# Interface edits in a minibinder against a PepSY-like protein

This site asks a binder to cover exposed hydrophobic side chains while also meeting strands rich in carboxylates, which are costly to bury without a partner. The target is a putative beta-lactamase-inhibitor-like PepSY-like domain-containing protein from Phocaeicola, and the binder has 66 residues in three helices. All structures and outcomes are computed, and none has been checked by experiment.

Target sequence: MKKIFALFALLLCFVQFSQAGDKVTRDVNKLPVAAREMINKHFPQAKVEYIKIEKDLFLSTSYDVKMSDGIELEFNSKGEWVEIDCKNKAVPAIFIPNTIVKYMQKNYGGHKIIKIERDRKGYELTLENGLEVDFDQFGGFLKLSD

Starting binder: MSPAEALRRYIYRGLLEIRRGSPDMDPDMRADAEELIAKLENGEAVTDDMVEDFANLLRKFRRRQQ

A model of the two together, with the target as the first chain:
Amino acid sequence: MKKIFALFALLLCFVQFSQAGDKVTRDVNKLPVAAREMINKHFPQAKVEYIKIEKDLFLSTSYDVKMSDGIELEFNSKGEWVEIDCKNKAVPAIFIPNTIVKYMQKNYGGHKIIKIERDRKGYELTLENGLEVDFDQFGGFLKLSD
Amino acid sequence: MSPAEALRRYIYRGLLEIRRGSPDMDPDMRADAEELIAKLENGEAVTDDMVEDFANLLRKFRRRQQ
């Protein structure tokens, strides 16, 4: 009995962290206003295919957006983007801090940046060749990773 | 328990699961998890920054599990 409860508690905990409270919608009005405005301004050539709304018991809601052209976007609860995945296309330069653009041009010129992620600690860029490059919140180079 | 204690337990247990579930985890993800674990084990109160850091780590962990 105690081992079974421990196993169920672990299983419930894992499920709770993975997919608890998630739902999928096509209703763009479920997005924060800032996220809708960002999509309309910068990705007008595609339509929102679906939105995965991720809700957790203690964590802020997040939004995963799949665009009809395959681009994937993630937004925080305030509608600020935290991930832009353009797949095989270049991330628009407006989303990349100028200091990072200059560093990438100097050190990795000719390589397409296909994904950018950001959080309070900084930025991570993914190049078309799979290389990942990390920068701090000020655009200073941190490291290269695979 | 208080809401603060519940949040602390939630994050701490989640960090332990991330550490346990990813023996071949990216060294950066492991270092981030260990840093947060150490802060909680040293009695630091959970801050908004720590909650955000945990949420980002959990998202990265879920992506690698796919």
């Amino acid at each position: 009995m105690k081992k079974i409860f421990a196993l169920f508690a672990l299983l419930l905990c894992f499920v709770q962290f993975s997919q608890a409270g998630d739902k999928v919608t096509r209703d763009v009005n479920k997005l924060p206003v800032a996220a809708r405005e960002m999509i309309n301004k910068h990705f007008p050539q595609a339509k929102v295919e679906y939105i995965k709304i991720e809700k957790d018991l203690f964590l802020s809601t997040s939004y995963d957006v799949k665009m009809s052209d395959g681009i994937e976007l993630e937004f925080n609860s305030k509608g600020e983007w935290v991930e832009i995945d353009c797949k095989n296309k270049a991330v628009p330069a407006i989303f990349i801090p100028n200091t990072i653009v200059k560093y990438m041009q100097k050190n990795y010129g000719g390589h397409k940046i296909i994904k950018i992620e950001r959080d309070r600690k900084g930025y991570e860029l993914t190049l078309e060749n799979g290389l990942e490059v990390d920068f701090d919140q000020f655009g200073g180079f941190l490291k290269l990773s695979d | 328990m208080s809401p603060a204690e519940a949040l602390r337990r939630y994050i701490y247990r989640g960090l332990l699961e991330i550490r346990r579930g990813s023996p071949d985890m990216d060294p950066d993800m492991r270092a981030d998890a260990e840093e947060l674990i150490a802060k909680l084990e040293n009695g630091e109160a959970v801050t908004d920054d720590m909650v955000e850091d945990f949420a980002n780590l959990l998202r990265k962990f879920r992506r690698r599990q796919q």

Each design is made from the working design, the best so far, and compared with it.

## 1. Positions 10 and 63

Changing tyrosine 10 to isoleucine and arginine 63 to glutamine gives a predicted loss. In helix 1, Tyr10 rests against target Phe17, Phe58 and Leu59; in helix 3, Arg63 pairs with target Glu83 and Glu117. An aromatic ring and a charge disappear together, and the model cannot place the variant reliably.

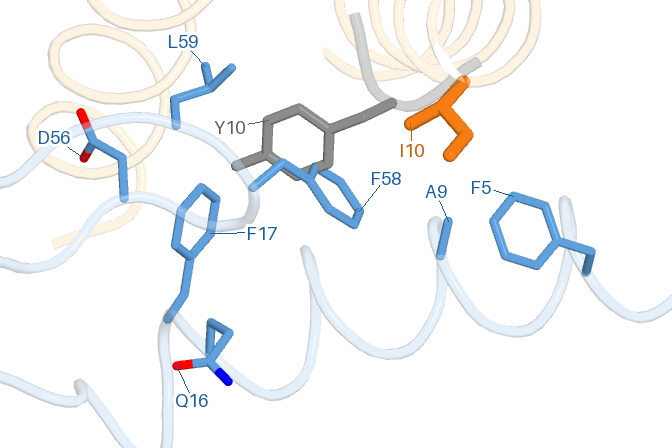
Tyrosine 10 (gray) to isoleucine (orange), with target residues in blue, including Phe17, Phe58 and Leu59. The close-ups each come from a single predicted structure, whose polar contacts are dashed; only those that persist from model to model count as bonds in the text.

## 2. Positions 52 and 60

With glutamate 52 to alanine and lysine 60 to threonine, both in helix 3, the design is less likely to bind, by the model. Glu52 lies against target Arg120, while Lys60 has no stable partner. The new pose is uncertain, though threonine's low helix propensity may contribute.

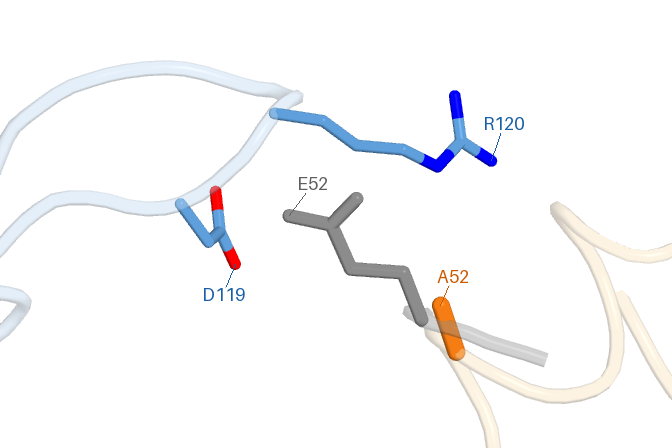
Glutamate 52 to alanine, with target Asp119 and Arg120.

## 3. Positions 52 and 58

Glutamate 52 to leucine with leucine 58 to tyrosine is a predicted loss. The original helix 3 residues meet target Arg120 and Phe17, respectively. Lost charge or added bulk could matter, but no dependable pose emerges. The starting binder remains the working design.

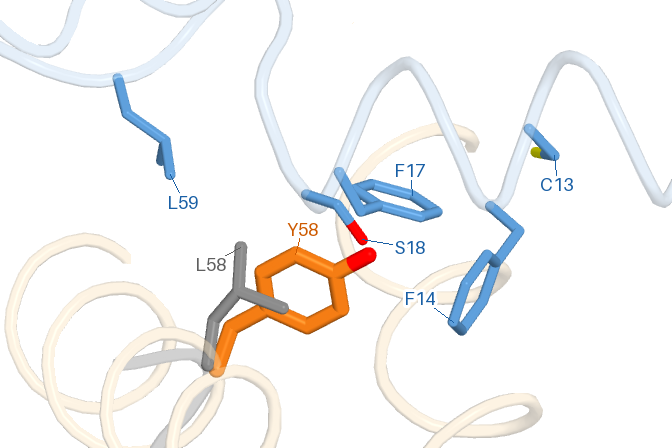
Leucine 58 to tyrosine, overlaid on the earlier pose, with target Phe14, Phe17 and Leu59.

## 4. Positions 13 and 56

Arginine 13 to tyrosine and asparagine 56 to serine bring a predicted gain. In helix 1, Tyr13 reaches target Leu11, where Arg13 has no lasting contact; a ring plausibly suits this hydrophobic stretch better. In helix 3, the shorter Ser56 keeps the hydrogen bond to target Asp119 and also packs against it. The pose shifts, pairing binder Glu35 with target Lys121 and binder Lys60 with target Asp119. Both edits are kept.

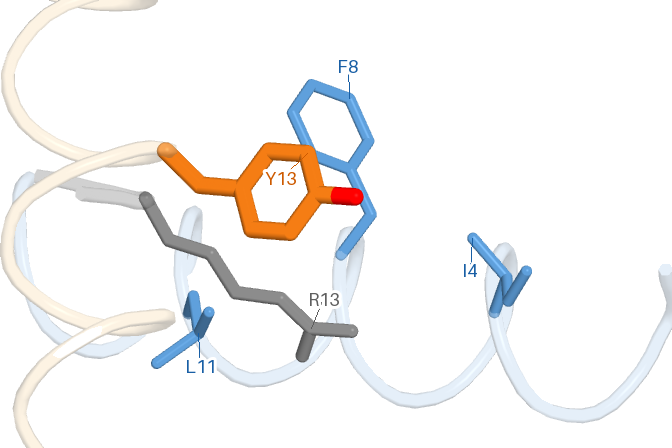
Arginine 13 to tyrosine, with target Ile4, Phe8 and Leu11.

## 5. Positions 29 and 63

Editing methionine 29 to histidine and arginine 63 to lysine makes binding more likely, by the model. His29 in helix 2 grazes target Glu124, whereas methionine has no regular partner. Arg63 bridges target Glu74 and Glu83, and lysine retains only Glu83. Binder Asp26 gains a salt bridge to target Lys143 but nears target Glu132. These contacts do not clearly explain the gain. Both edits carry forward.

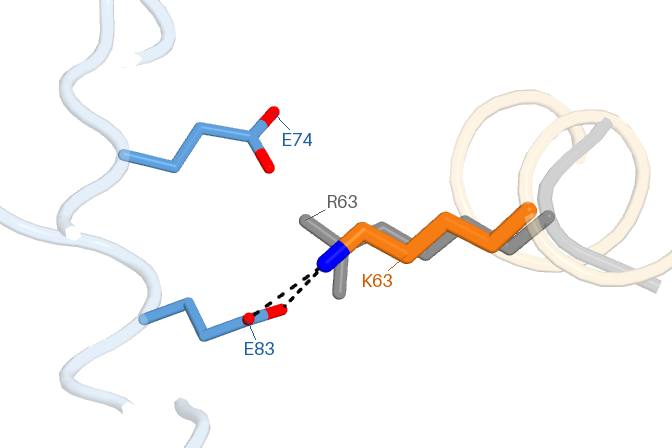
Arginine 63 to lysine, with target Glu74 and Glu83.

## 6. Positions 7 and 26

Leucine 7 to phenylalanine and aspartate 26 to leucine produce a predicted loss. Leu7 in helix 1 sits against target Phe58, which Phe7 only brushes. In the binder's loop, Leu26 removes repulsion from target Glu132 and Asp134 but forfeits the bridge to target Lys143, and probably offers this charged surface little in return.

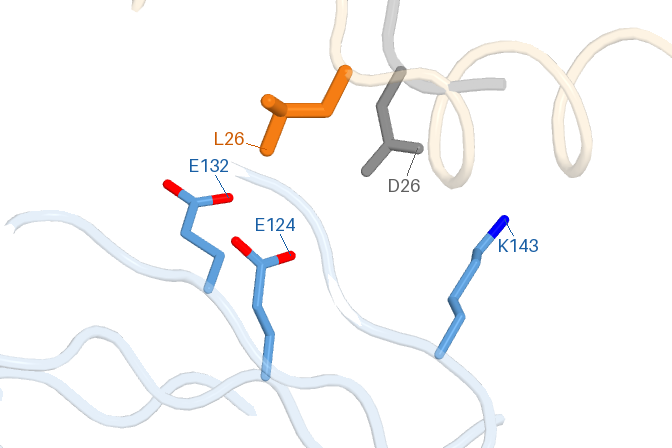
Aspartate 26 to leucine, with target Glu124, Glu132 and Lys143.

## 7. Positions 59 and 63

Swapping arginine 59 to lysine and lysine 63 to arginine causes a large predicted loss. Position 59 in helix 3 keeps target Glu74 but trades target Glu83 and Glu117 for Glu54 and Asp64. Arg63 bridges target Glu74, Glu83 and Glu117 while approaching target Lys115, a like charge. Salt bridges remain plentiful, so their geometry may matter more than their number.

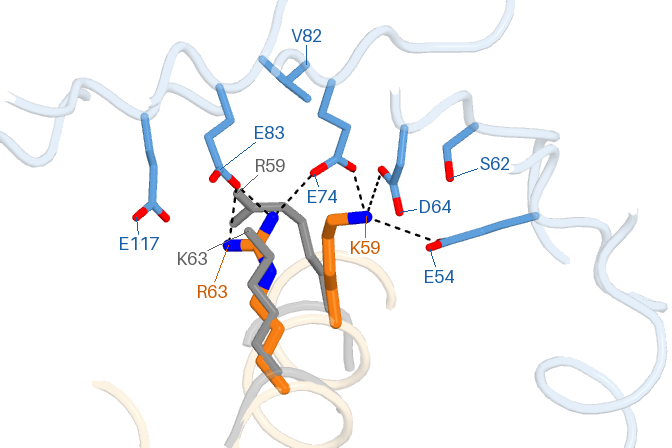
Arginine 59 to lysine and lysine 63 to arginine, with target Glu54, Asp64, Glu74, Glu83 and Glu117.

## 8. Positions 10 and 49

After tyrosine 10 to arginine and aspartate 49 to serine, the model finds binding far less likely. Arg10 still meets target Phe58 but loses tyrosine's packing with target Leu59 and hydrogen bond to target Asp56. Ser49, early in helix 3, touches target Arg120 without the former salt bridge. The binder shifts, and its Ala6 and Leu7 leave target Phe58.

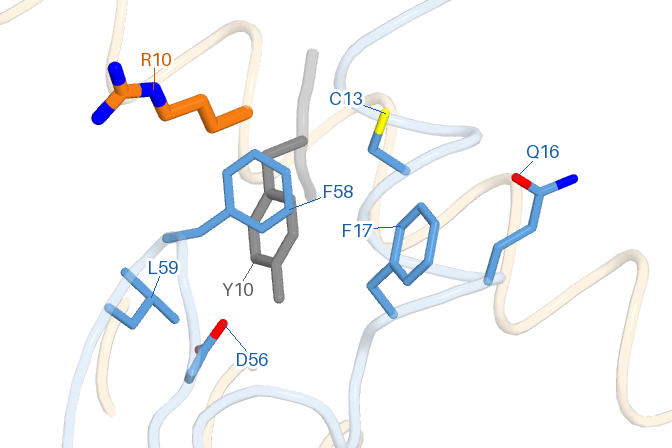
Tyrosine 10 to arginine, with target Asp56, Phe58 and Leu59.

## 9. Positions 56 and 63

Serine 56 to asparagine plus lysine 63 to arginine yields a large predicted loss. Asn56 scarcely contacts target Asp119, losing serine's hydrogen bond, and binder Lys60 turns from that aspartate to target Glu117. Arg63 adds a bridge to target Glu74, so here too an extra ion pair is no guarantee of improvement.

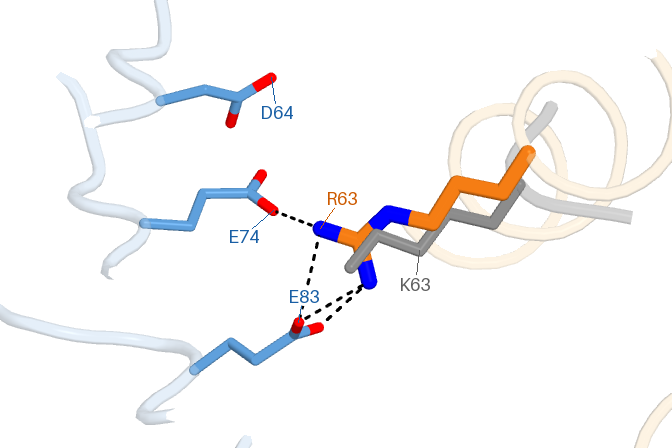
Lysine 63 to arginine, with target Asp64, Glu74 and Glu83.

## 10. Positions 61 and 63

Phenylalanine 61 to tryptophan and lysine 63 to phenylalanine leave the design much less likely to bind, by the model. Phe61 in helix 3 has no consistent target contact, while Lys63 pairs with target Glu83. A nonpolar ring probably suits that acidic patch poorly, but the pose is too uncertain to tell.

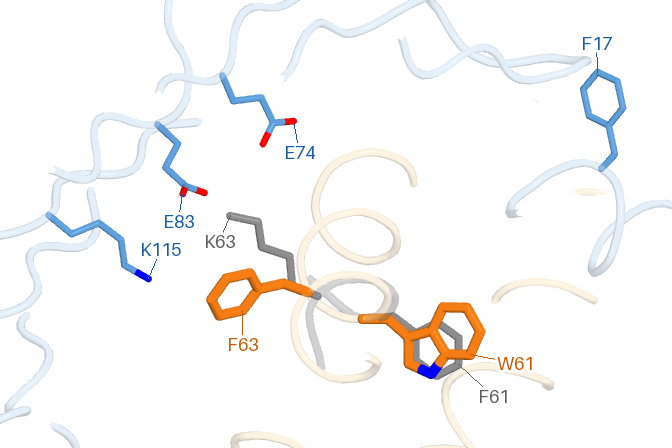
Phenylalanine 61 to tryptophan and lysine 63 to phenylalanine, with target Phe17, Glu74, Glu83 and Lys115.

## 11. Positions 9 and 17

Arginine 9 to alanine and glutamate 17 to alanine leave the prediction essentially unchanged. Arg9 has no steady partner, Glu17 only skims target Phe14, and neither alanine engages the target. These helix 1 side chains seem to contribute little, and the working design stands.

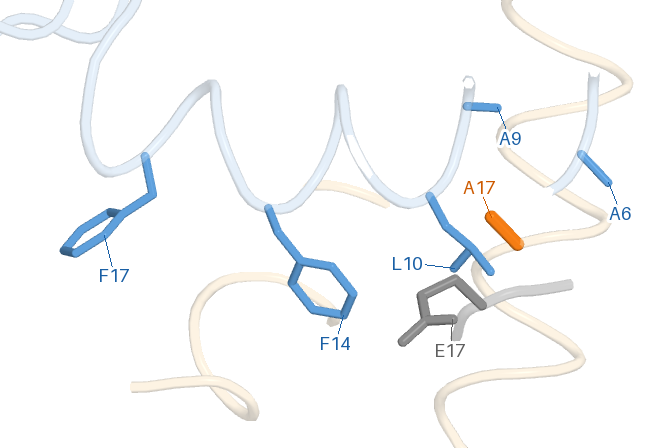
Glutamate 17 to alanine, with target Leu10, Phe14 and Phe17.

## 12. Positions 13 and 54

Tyrosine 13 to threonine with phenylalanine 54 to methionine is a large predicted loss. Thr13 gives up a faint contact with target Leu10, while Met54 in helix 3 keeps target Leu59 and adds target Phe17. Such modest contact changes do not account for the size of the loss.

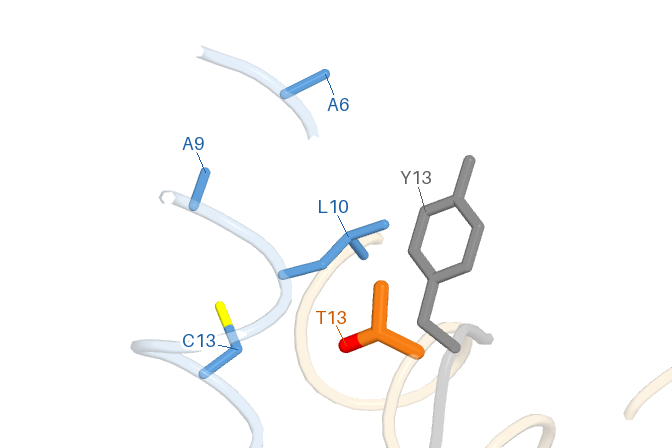
Tyrosine 13 to threonine, with target Ala6, Ala9, Leu10 and Cys13.

## 13. Positions 28 and 58

Changing aspartate 28 to tryptophan and leucine 58 to phenylalanine lowers the modelled likelihood of binding. Trp28 in helix 2 lies on target Asp134 and Leu142, without aspartate's bridge to target Lys143. Either side chain at binder position 58 makes only glancing contacts. Bridges from binder Asp26 to target Lys143 and binder Lys60 to target Asp119 also vanish, perhaps outweighing the added packing.

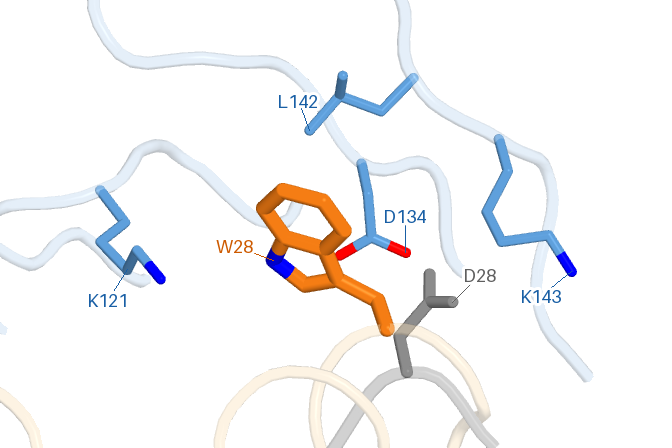
Aspartate 28 to tryptophan, with target Asp134, Leu142 and Lys143.

## 14. Positions 26 and 28

Aspartate 26 to lysine and aspartate 28 to serine give a predicted gain. Both aspartates pair with target Lys143 but sit beside target carboxylates. Lys26 instead bridges target Glu124, Glu132 and Asp134, while Ser28 hydrogen-bonds to that same aspartate. Binder His29 gains a hydrogen bond to target Glu124. Turning repulsion into attraction is the likely benefit, and both edits join the working design.

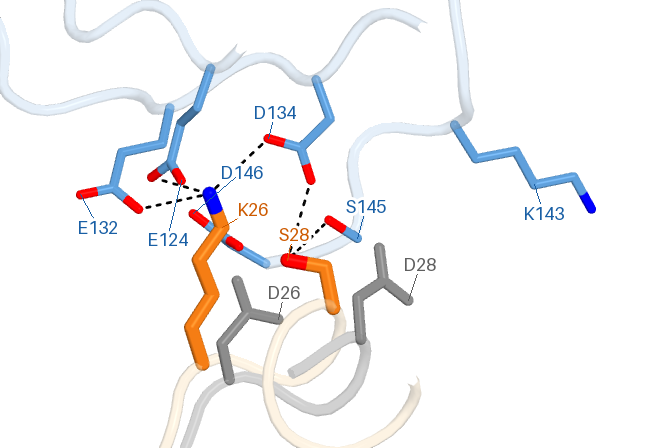
Aspartate 26 to lysine and aspartate 28 to serine, with target Glu124, Glu132, Asp134 and Lys143.

## 15. Positions 27 and 49

With proline 27 to histidine and aspartate 49 to glutamine, a large predicted loss follows. Pro27 in helix 2 rests on target Asp146, whereas histidine merely grazes target Lys143. Gln49 stays against target Arg120 but cannot form the salt bridge, and the pose shifts. As in design 8, neutralizing position 49 may be costly, though neither design isolates it.

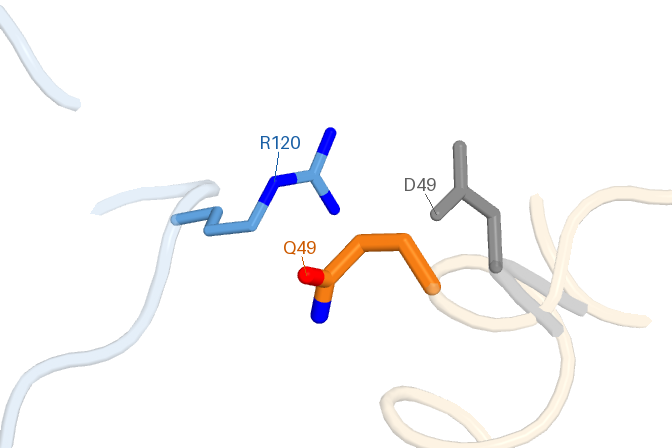
Aspartate 49 to glutamine, with target Arg120 and the old binder overlaid on the new pose.

## 16. Positions 13 and 56

Tyrosine 13 to arginine and serine 56 to asparagine make the design less likely to bind, by the model. Arg13 loses tyrosine's packing, here against target Phe8, and Asn56 loses the hydrogen bond to target Asp119. This reversal of design 4 supports the tyrosine and serine as a pair without separating their effects.

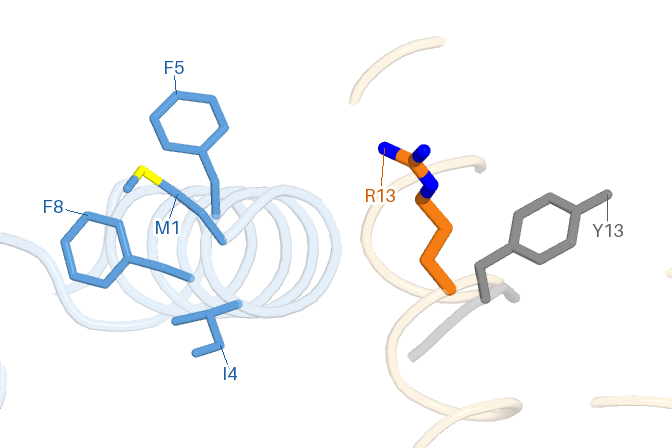
Tyrosine 13 to arginine, with target Ile4, Phe5 and Phe8.

## What the target wants from a binder

Design 14 is the best overall, combining its edits with those of designs 4 and 5. By the model, it is far more likely to bind than the starting binder.

Final sequence: MSPAEALRRYIYYGLLEIRRGSPDMKPSHRADAEELIAKLENGEAVTDDMVEDFASLLRKFRKRQQ

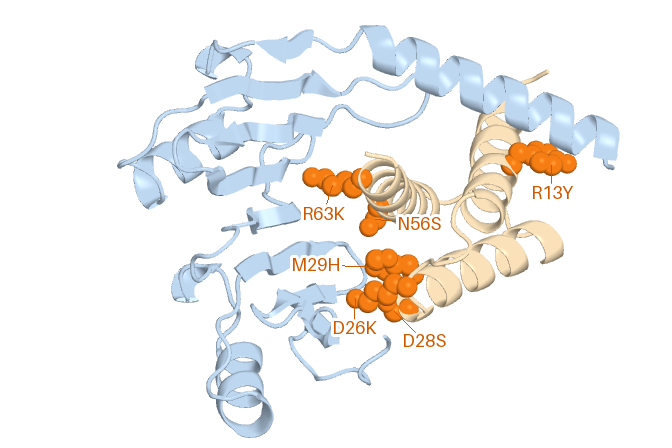
The final complex, with the target pale blue, the binder pale orange and side chains that differ from the start as orange spheres.

Because edits come in pairs, preferences at single positions are inferences. The predictions favor hydrophobic cover for target Phe58 and Leu59, supplied by binder Ala6, Leu7, Tyr10, Phe54 and Ala55, with binder Tyr13 against the target's N-terminal helix.

Elsewhere they favor matched charges and small hydrogen-bonding groups. Binder Lys26 and Ser28 suit the cluster of target Glu124, Glu132 and Asp134. Binder Arg59 and Lys63 together meet target Glu74, Glu83 and Glu117. Binder Asp49 pairs with target Arg120, and binder Ser56 fits against target Asp119.

The predictions disfavor acidic or bulky hydrophobic residues at binder positions 26 and 28, removal of the tyrosines at 10 and 13, a neutral residue at 49 or 63, and asparagine at 56. Even exchanging arginine and lysine between 59 and 63 is a large predicted loss, suggesting that side-chain shape matters as well as charge.